The target is the bacterial UPF0434 protein DCZ38_04230.

Target sequence: MLLNPKILDVIACPICKGKLHYDKQGQVLICKFHKLSFPIKNGVPIMQIQQAKSLFINSTNLVEKH

Starting antibody Fv, numbered sequentially along each chain: VH: QVQLQESGPGLVKPSETLSLTCTVSGGSVSSRYLHWGWIRQPPGKGLEWIGSIFNLEDTDYNPSLKSRVTISVDTSKNQFSLKMNSMTAADTAVYYCARERDSRVVTIGNLTGAAFAYWGQGTLVTVSS VL: QSALTQPPSVSGAPGQRVAISCTGSSADIGAFNGVHWYQQLPRTAPKLLIYGNNKRASGVPDRFSGSQSGTSASLVITGLQPEDEADYFCQSVQPRLSIMVFGTGTKVTVL

Backbone model:
Amino acid sequence: MLLNPKILDVIACPICKGKLHYDKQGQVLICKFHKLSFPIKNGVPIMQIQQAKSLFINSTNLVEKH
Amino acid sequence: QVQLQESGPGLVKPSETLSLTCTVSGGSVSSRYLHWGWIRQPPGKGLEWIGSIFNLEDTDYNPSLKSRVTISVDTSKNQFSLKMNSMTAADTAVYYCARERDSRVVTIGNLTGAAFAYWGQGTLVTVSS
Amino acid sequence: QSALTQPPSVSGAPGQRVAISCTGSSADIGAFNGVHWYQQLPRTAPKLLIYGNNKRASGVPDRFSGSQSGTSASLVITGLQPEDEADYFCQSVQPRLSIMVFGTGTKVTVL
């Protein structure tokens, strides 16, 4: 099941509230500014920060707090 | 290491279209998850962000310029380009291409993205008859 | 859409401290909007100095520092050197609109 693209009008990055970039091939929503990806499962985005992954290759859940 | 070089005409007539190209060396325009930007500076004035492209296709533009601007990528030539229609004298400026800094760590709280660490040397574009 | 506000100029003698303010709306500068700072020497491209409010870019001396509070950010130069005479620009991002905004610029003069 693919993401309904109209969902992009109503959801945002949970951290900065920025517009998300939809990567159809990877089935993720990307915060372009925090460099995080949020998984999409069965057309449903998982917007929990704990489920986000860094966009940097070979990194998993590498998130640094201030 | 990564180097950027602007190329294109230095003189454009009013109402015509500006076409500039940024050639990337020491790196790839296909590098994912980076912002590639165009910024201009009128003589003696400040910097103005024109627009950026992310992941080869996701463009964002300065709202005051959006109706006249297109940014695109040519991966085969390792270039990204600016097209700006309907040029006027107010568009006379030094035009820079730039790339976002490399990052290895995501930081929550303070936004570190879209900081431009690599710049071309700039090209003056003059709009006159 | 308005440029971030900076003082047009500041000056100091060698060895002194100067500070440059950068002020915007809550949409420009706030808890989730990091501020970046650039130095522009005469007739050259801008150079990134500070990113994410307070982090120094590679090769930037520690006499340059940044901070953010409320809707304002500050760049501080301590131990002012003659080569610091340049224009300085702040920059922020409005993530909701995916737009980037530069400050009006500040000329630093070393007396």

All structures and outcomes here are computed predictions and may not reflect real binding.

Would swapping heavy-chain tyrosine 33 to arginine and leucine 34 to glutamate leave binding unaffected? In CDR-H1, Tyr33 contacts target Ile30, Leu55 and the Lys35 backbone, while Leu34 grazes Lys35.

Prediction: Yes, essentially unaffected, so the starting design remains the incumbent. Arg33 keeps only target Leu55, Glu34 still grazes Lys35, and heavy-chain Arg32 loses its salt bridge to target Asp23. The contacts do not explain why these losses are tolerated.

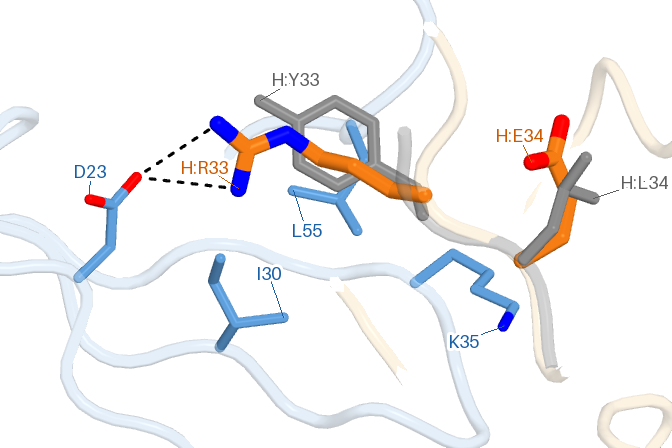
Heavy-chain tyrosine 33 to arginine and leucine 34 to glutamate, with old side chains gray, new ones orange, and target Asp23, Ile30, Lys35 and Leu55 blue. Only one of the repeated predictions is pictured each time, with dashes for its possible hydrogen bonds; the description keeps to bonds found in a majority of the models.

How does binding compare after swapping heavy-chain valine 106 to leucine and leucine 111 to valine? In CDR-H3, Val106 meets target Lys35, Leu36, Ser54 and Phe56; Leu111 meets Phe33 and His34.

Prediction: It is comparable, and the incumbent stays. Leu106 retains target Leu36 and Ser54, and Val111 only Phe33. New contacts elsewhere with target His21 and His34 may compensate.

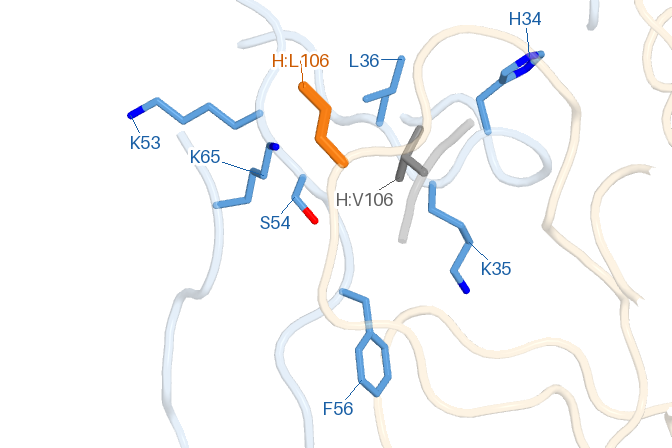
Heavy-chain valine 106 to leucine, with target Lys35, Leu36, Ser54 and Phe56.

How would you rate swapping heavy-chain phenylalanine 54 to arginine and light-chain proline 95 to histidine? Phe54, in CDR-H2, lies against target His21, Ile30 and Lys32. Pro95, in CDR-L3, touches target Cys16 and Phe33 and shares a backbone hydrogen bond with Lys19.

Prediction: Very harmful, most likely. No reliable bound arrangement emerges. Arginine may be unwelcome beside target Lys32, or the light-chain loop may need proline's rigidity.

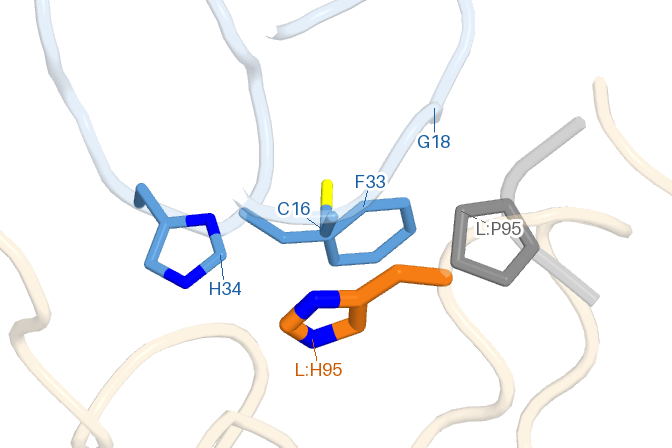
Light-chain proline 95 to histidine, with target Cys16, Gly18, Phe33 and His34.

True or false: swapping heavy-chain glutamate 100 to glycine and light-chain proline 95 to serine impairs recognition? Glu100, in CDR-H3, forms a salt bridge with target Lys35; Pro95 again starts against Cys16 and Phe33.

Prediction: True, severely. The antibody again cannot be placed with confidence. Losing Pro95 is a shared suspect, but glycine also removes a charge pair, so neither swap can be blamed alone.

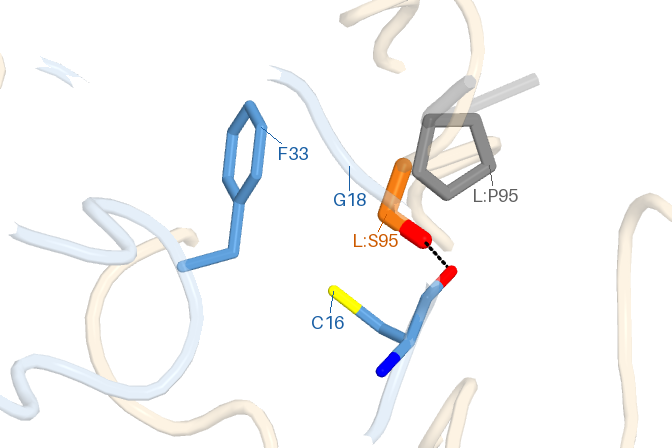
Light-chain proline 95 to serine, with target Cys16, Gly18 and Phe33.

What happens if we swap heavy-chain arginine 104 to valine and leucine 111 to isoleucine? Arg104 only brushes target Phe56, while Leu111 rests on Phe33 and His34.

Prediction: Binding increases, and this design becomes the incumbent. Both new residues keep those contacts. Heavy-chain Gly113 gains a backbone hydrogen bond with target Phe33, and heavy-chain Tyr33 reaches target Asp23. The branched side chains may settle CDR-H3, or shedding a positive charge may suit this lysine-rich surface.

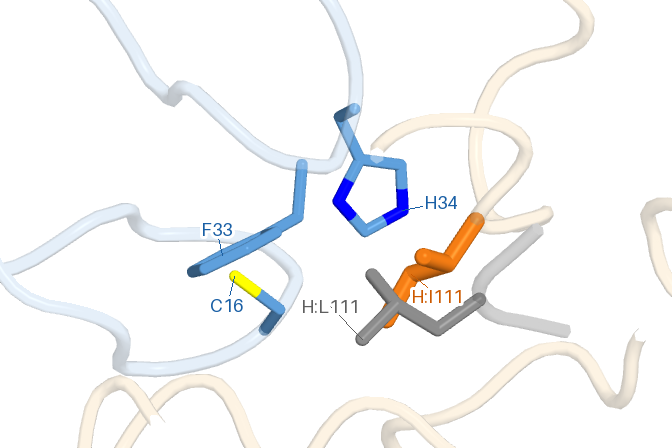
Heavy-chain leucine 111 to isoleucine, with target Cys16, Phe33 and His34.

Is binding unaffected by swapping heavy-chain serine 103 to proline and light-chain serine 98 to arginine? Ser103 touches target Phe56, and Ser98 skims Lys19, Lys32 and Phe33.

Prediction: No, binding drops. Pro103 keeps its contact, but Arg98 brings positive charge near target Lys19 and Lys32, suggesting repulsion. Heavy-chain Asp58 also stops nestling against target Lys32.

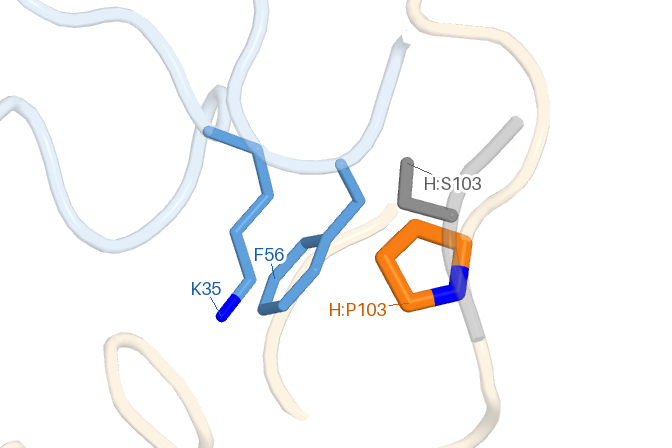
Heavy-chain serine 103 to proline, with target Lys35 and Phe56.

How does the binder compare with the incumbent after swapping heavy-chain asparagine 55 to serine and, again, light-chain serine 98 to arginine? Asn55 hydrogen-bonds to target His21, and Ser98 sits near Lys19 and Lys32.

Prediction: It binds worse. The shorter Ser55 hardly reaches target His21, and Arg98 again approaches Lys32. The recurrence supports charge repulsion, although the lost hydrogen bond could also matter.

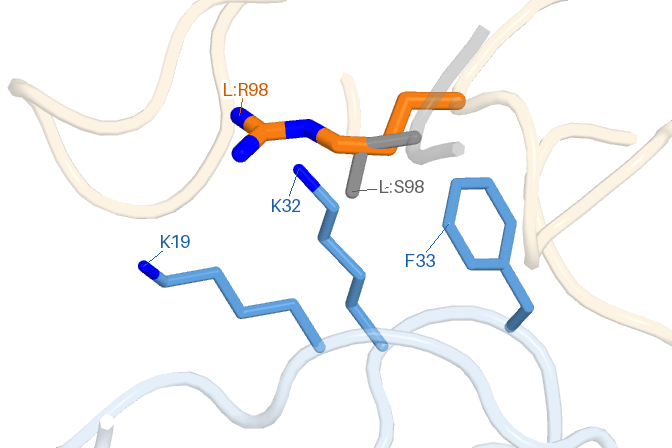
Light-chain serine 98 to arginine, with target Lys19, Lys32 and Phe33.

How would you rate swapping heavy-chain aspartate 58 to proline and threonine 107 to isoleucine? Asp58, in CDR-H2, hydrogen-bonds to target His21 and pairs with Lys32; Thr107 grazes His34.

Prediction: Harmful, most likely. Neither replacement holds a lasting contact. Target Lys32 finds new hydrogen bonds, but these probably cannot replace an acid that served both it and His21.

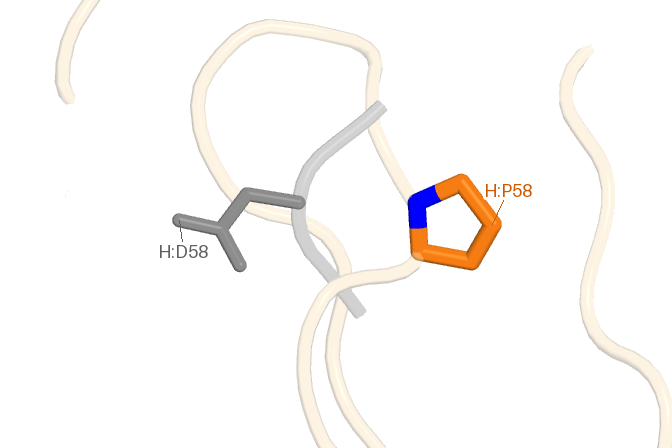
Heavy-chain aspartate 58 to proline, with the old binder overlaid on the new pose and no target residue close enough to draw.

Would swapping heavy-chain serine 103 to aspartate and light-chain alanine 57 to proline impair recognition? Ser103 touches target Phe56, whereas Ala57, in CDR-L2, has no persistent partner.

Prediction: No, recognition improves, and this design becomes the incumbent. Asp103 contacts target Asn58, Pro57 stays off the interface, and light-chain Phe32 regains a contact with target Ile15. Added negative charge or a stiffer light-chain loop might help, but the contacts offer no clear explanation.

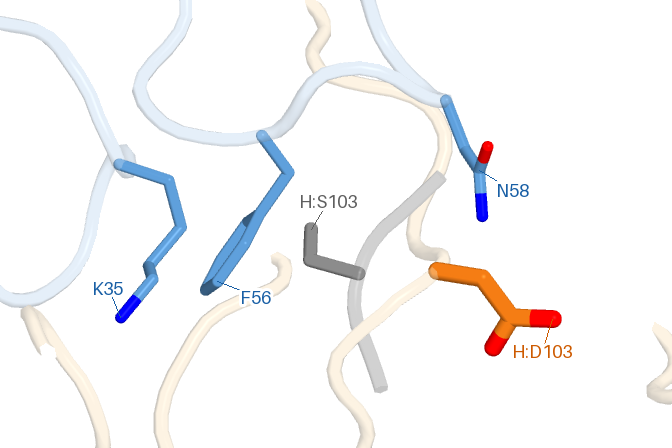
Heavy-chain serine 103 to aspartate, with target Lys35, Phe56 and Asn58.

What happens if we swap heavy-chain glycine 109 to serine and glycine 113 to tyrosine? These CDR-H3 glycines make backbone hydrogen bonds with target His34 and Phe33, respectively.

Prediction: Binding decreases. Tyr113 leans on target Phe33, but both hydrogen bonds disappear and the antibody repositions. The loop may need glycine's compactness or flexibility to approach so closely.

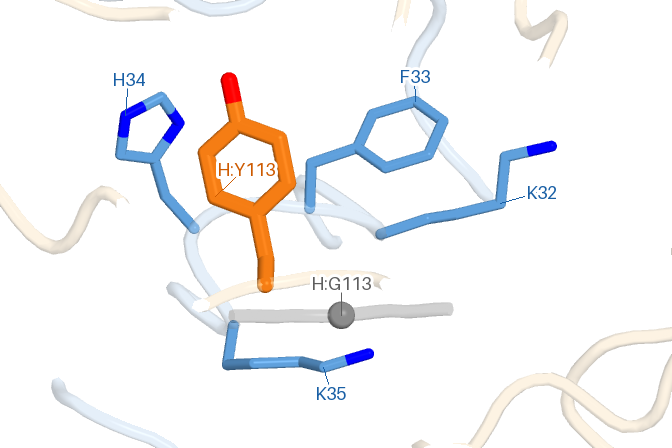
Heavy-chain glycine 113 to tyrosine, with target Lys32, Phe33, His34 and Lys35.

Does swapping heavy-chain leucine 34 to phenylalanine and isoleucine 108 to proline leave binding unaffected? Leu34 now touches target Phe56, and Ile108 sits against Ile15 and Ile49.

Prediction: No, binding drops. Phe34 merely brushes target Lys35, and Pro108 loses both isoleucines. Since position 34 earlier tolerated glutamate, the lost hydrophobic contact at 108 seems the likelier cause.

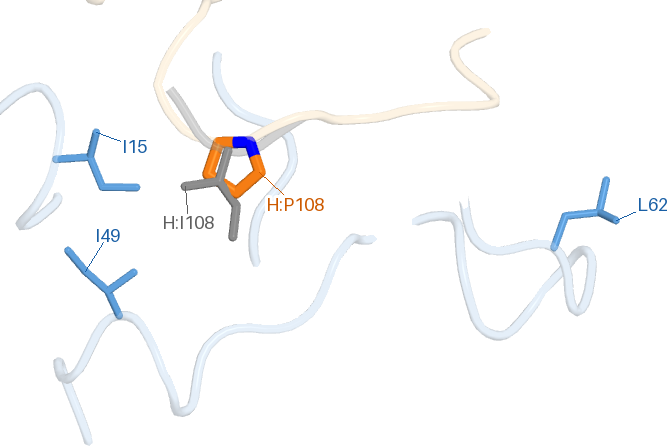
Heavy-chain isoleucine 108 to proline, with target Ile15, Ile49 and Leu62.

How does binding compare after swapping heavy-chain threonine 107 to proline and glycine 109 to aspartate? Thr107 skims target His34, to which Gly109 makes a backbone hydrogen bond.

Prediction: It is weaker than the incumbent's. Both positions disengage, the antibody shifts, and heavy-chain Val106 leaves target Leu36 and Ser54. A distorted CDR-H3 is a plausible reason.

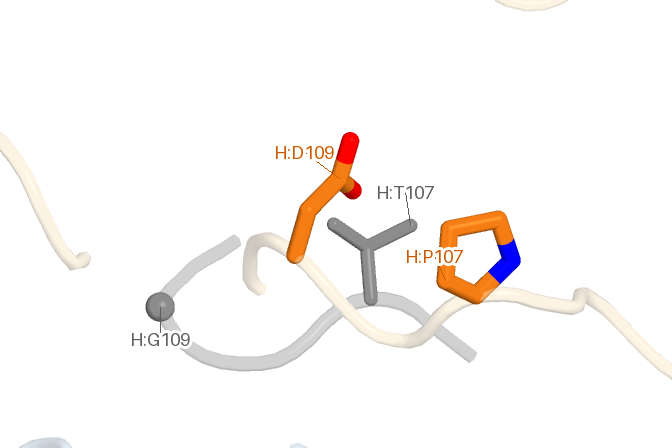
Heavy-chain threonine 107 to proline and glycine 109 to aspartate, with the old binder overlaid on the new pose and no target residue close enough to draw.

How would you rate swapping heavy-chain tyrosine 33 to phenylalanine and phenylalanine 54 to methionine? Tyr33 now hydrogen-bonds to target Asp23 besides contacting Ile30, Leu55 and Lys35; Phe54 covers His21, Ile30 and Lys32.

Prediction: Harmful, most likely. Lacking the hydroxyl, heavy-chain Phe33 loses only the hydrogen bond to target Asp23, while Met54 lets go of Ile30. Arginine at 33 was tolerated in the starting design, so losing the ring at 54 may matter more.

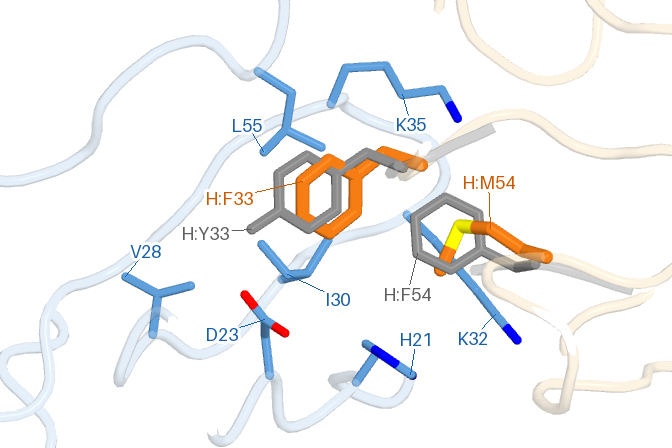
Heavy-chain tyrosine 33 to phenylalanine and phenylalanine 54 to methionine, with target His21, Asp23, Ile30, Lys32 and Leu55.

True or false: swapping heavy-chain tyrosine 33 to methionine and asparagine 55 to leucine impairs recognition? Tyr33 and Asn55 hydrogen-bond to target Asp23 and His21, respectively.

Prediction: True. Met33 keeps its other contacts but loses target Asp23, as does heavy-chain Arg32. Leu55 touches target His21 without hydrogen bonding. Nonpolar side chains probably serve this polar patch poorly.

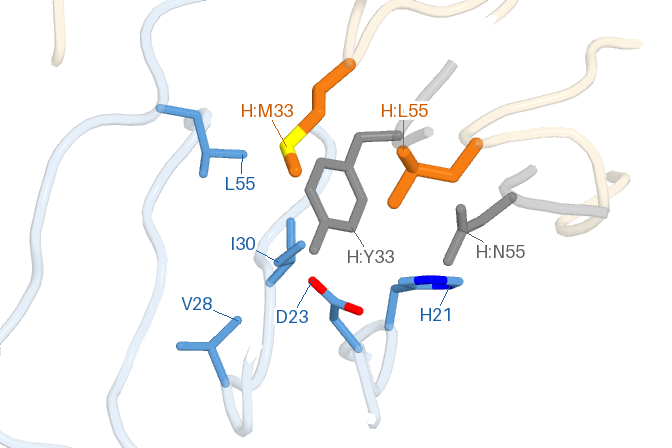
Heavy-chain tyrosine 33 to methionine and asparagine 55 to leucine, with target His21, Asp23, Ile30 and Leu55.

What happens if we swap heavy-chain isoleucine 111 to proline and glycine 113 to arginine? Ile111 rests on target Phe33 and His34, and Gly113 bonds to the Phe33 backbone.

Prediction: Binding decreases. Arg113 preserves that bond and meets target Lys35, but Pro111 only grazes His34 and the antibody shifts. Lost hydrophobic cover or added bulk at 113 could be responsible.

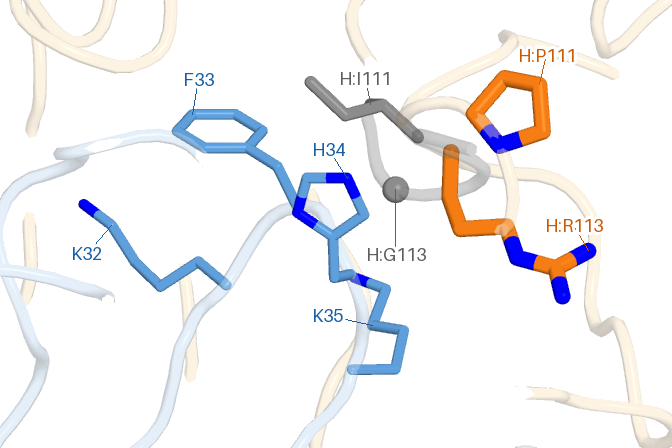
Heavy-chain glycine 113 to arginine and isoleucine 111 to proline, with target Lys32, Phe33, His34 and Lys35.

Is binding unaffected by swapping heavy-chain arginine 32 to tyrosine and aspartate 60 to proline? Arg32 pairs with target Asp23 and hydrogen-bonds to Gln25, while Asp60 pairs with Lys32.

Prediction: No, binding drops sharply. The antibody moves, Tyr32 meets target Val63 and Lys65 instead, and Pro60 disengages. Both salt bridges vanish. The Arg32 bridge was lost earlier without penalty, so the missing acid or proline's effect on CDR-H2 may weigh more.

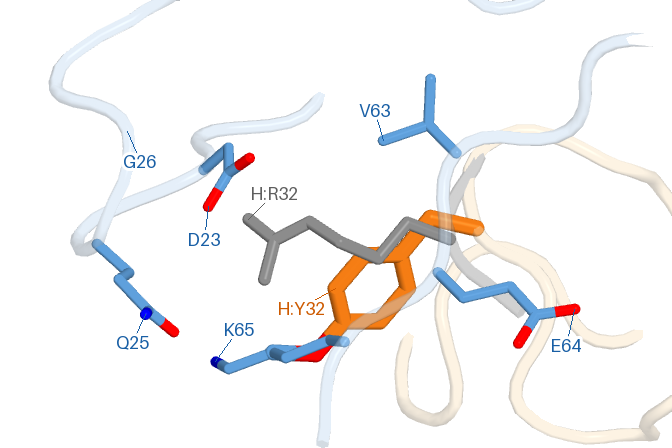
Heavy-chain arginine 32 to tyrosine, with target Asp23, Gln25, Val63 and Lys65.

The best design overall carries heavy-chain serine 103 to aspartate, arginine 104 to valine and leucine 111 to isoleucine, plus light-chain alanine 57 to proline. It is predicted to bind far better than the start, with moderate confidence in the modelled interface.

Final sequence: VH: QVQLQESGPGLVKPSETLSLTCTVSGGSVSSRYLHWGWIRQPPGKGLEWIGSIFNLEDTDYNPSLKSRVTISVDTSKNQFSLKMNSMTAADTAVYYCARERDDVVVTIGNITGAAFAYWGQGTLVTVSS VL: QSALTQPPSVSGAPGQRVAISCTGSSADIGAFNGVHWYQQLPRTAPKLLIYGNNKRPSGVPDRFSGSQSGTSASLVITGLQPEDEADYFCQSVQPRLSIMVFGTGTKVTVL

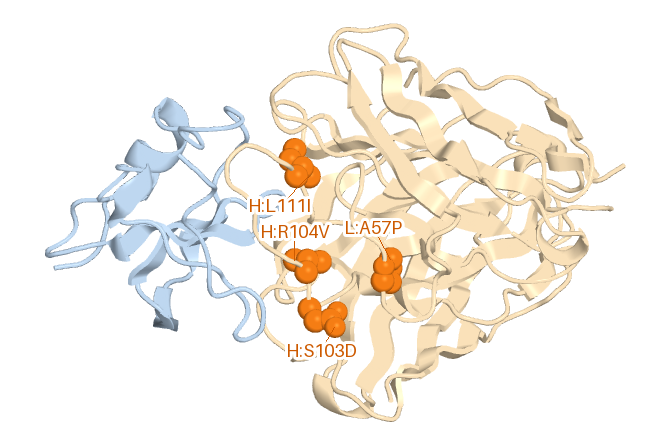
The whole final complex, with the target pale blue, the binder pale orange and side chains that differ from the start as orange spheres.

What, then, does this target want? Because swaps came in pairs, individual roles remain inferences. The predictions favor acids at heavy-chain 58, 60 and 100, facing target Lys32 and Lys35. Around target His21, Asp23 and Ile30, they favor heavy-chain Phe54 with the polar groups of Arg32, Tyr33 and Asn55. In CDR-H3, they favor branched hydrophobic residues at 106, 108 and 111 against target Leu36, Ile15 and Phe33, respectively, glycines at 109 and 113, and Asp103 beside Val104. Light-chain Pro95 appears worth keeping against target Cys16. They disfavor arginine near target Lys32, side chains on those glycines, and new prolines in the contacting heavy-chain loops.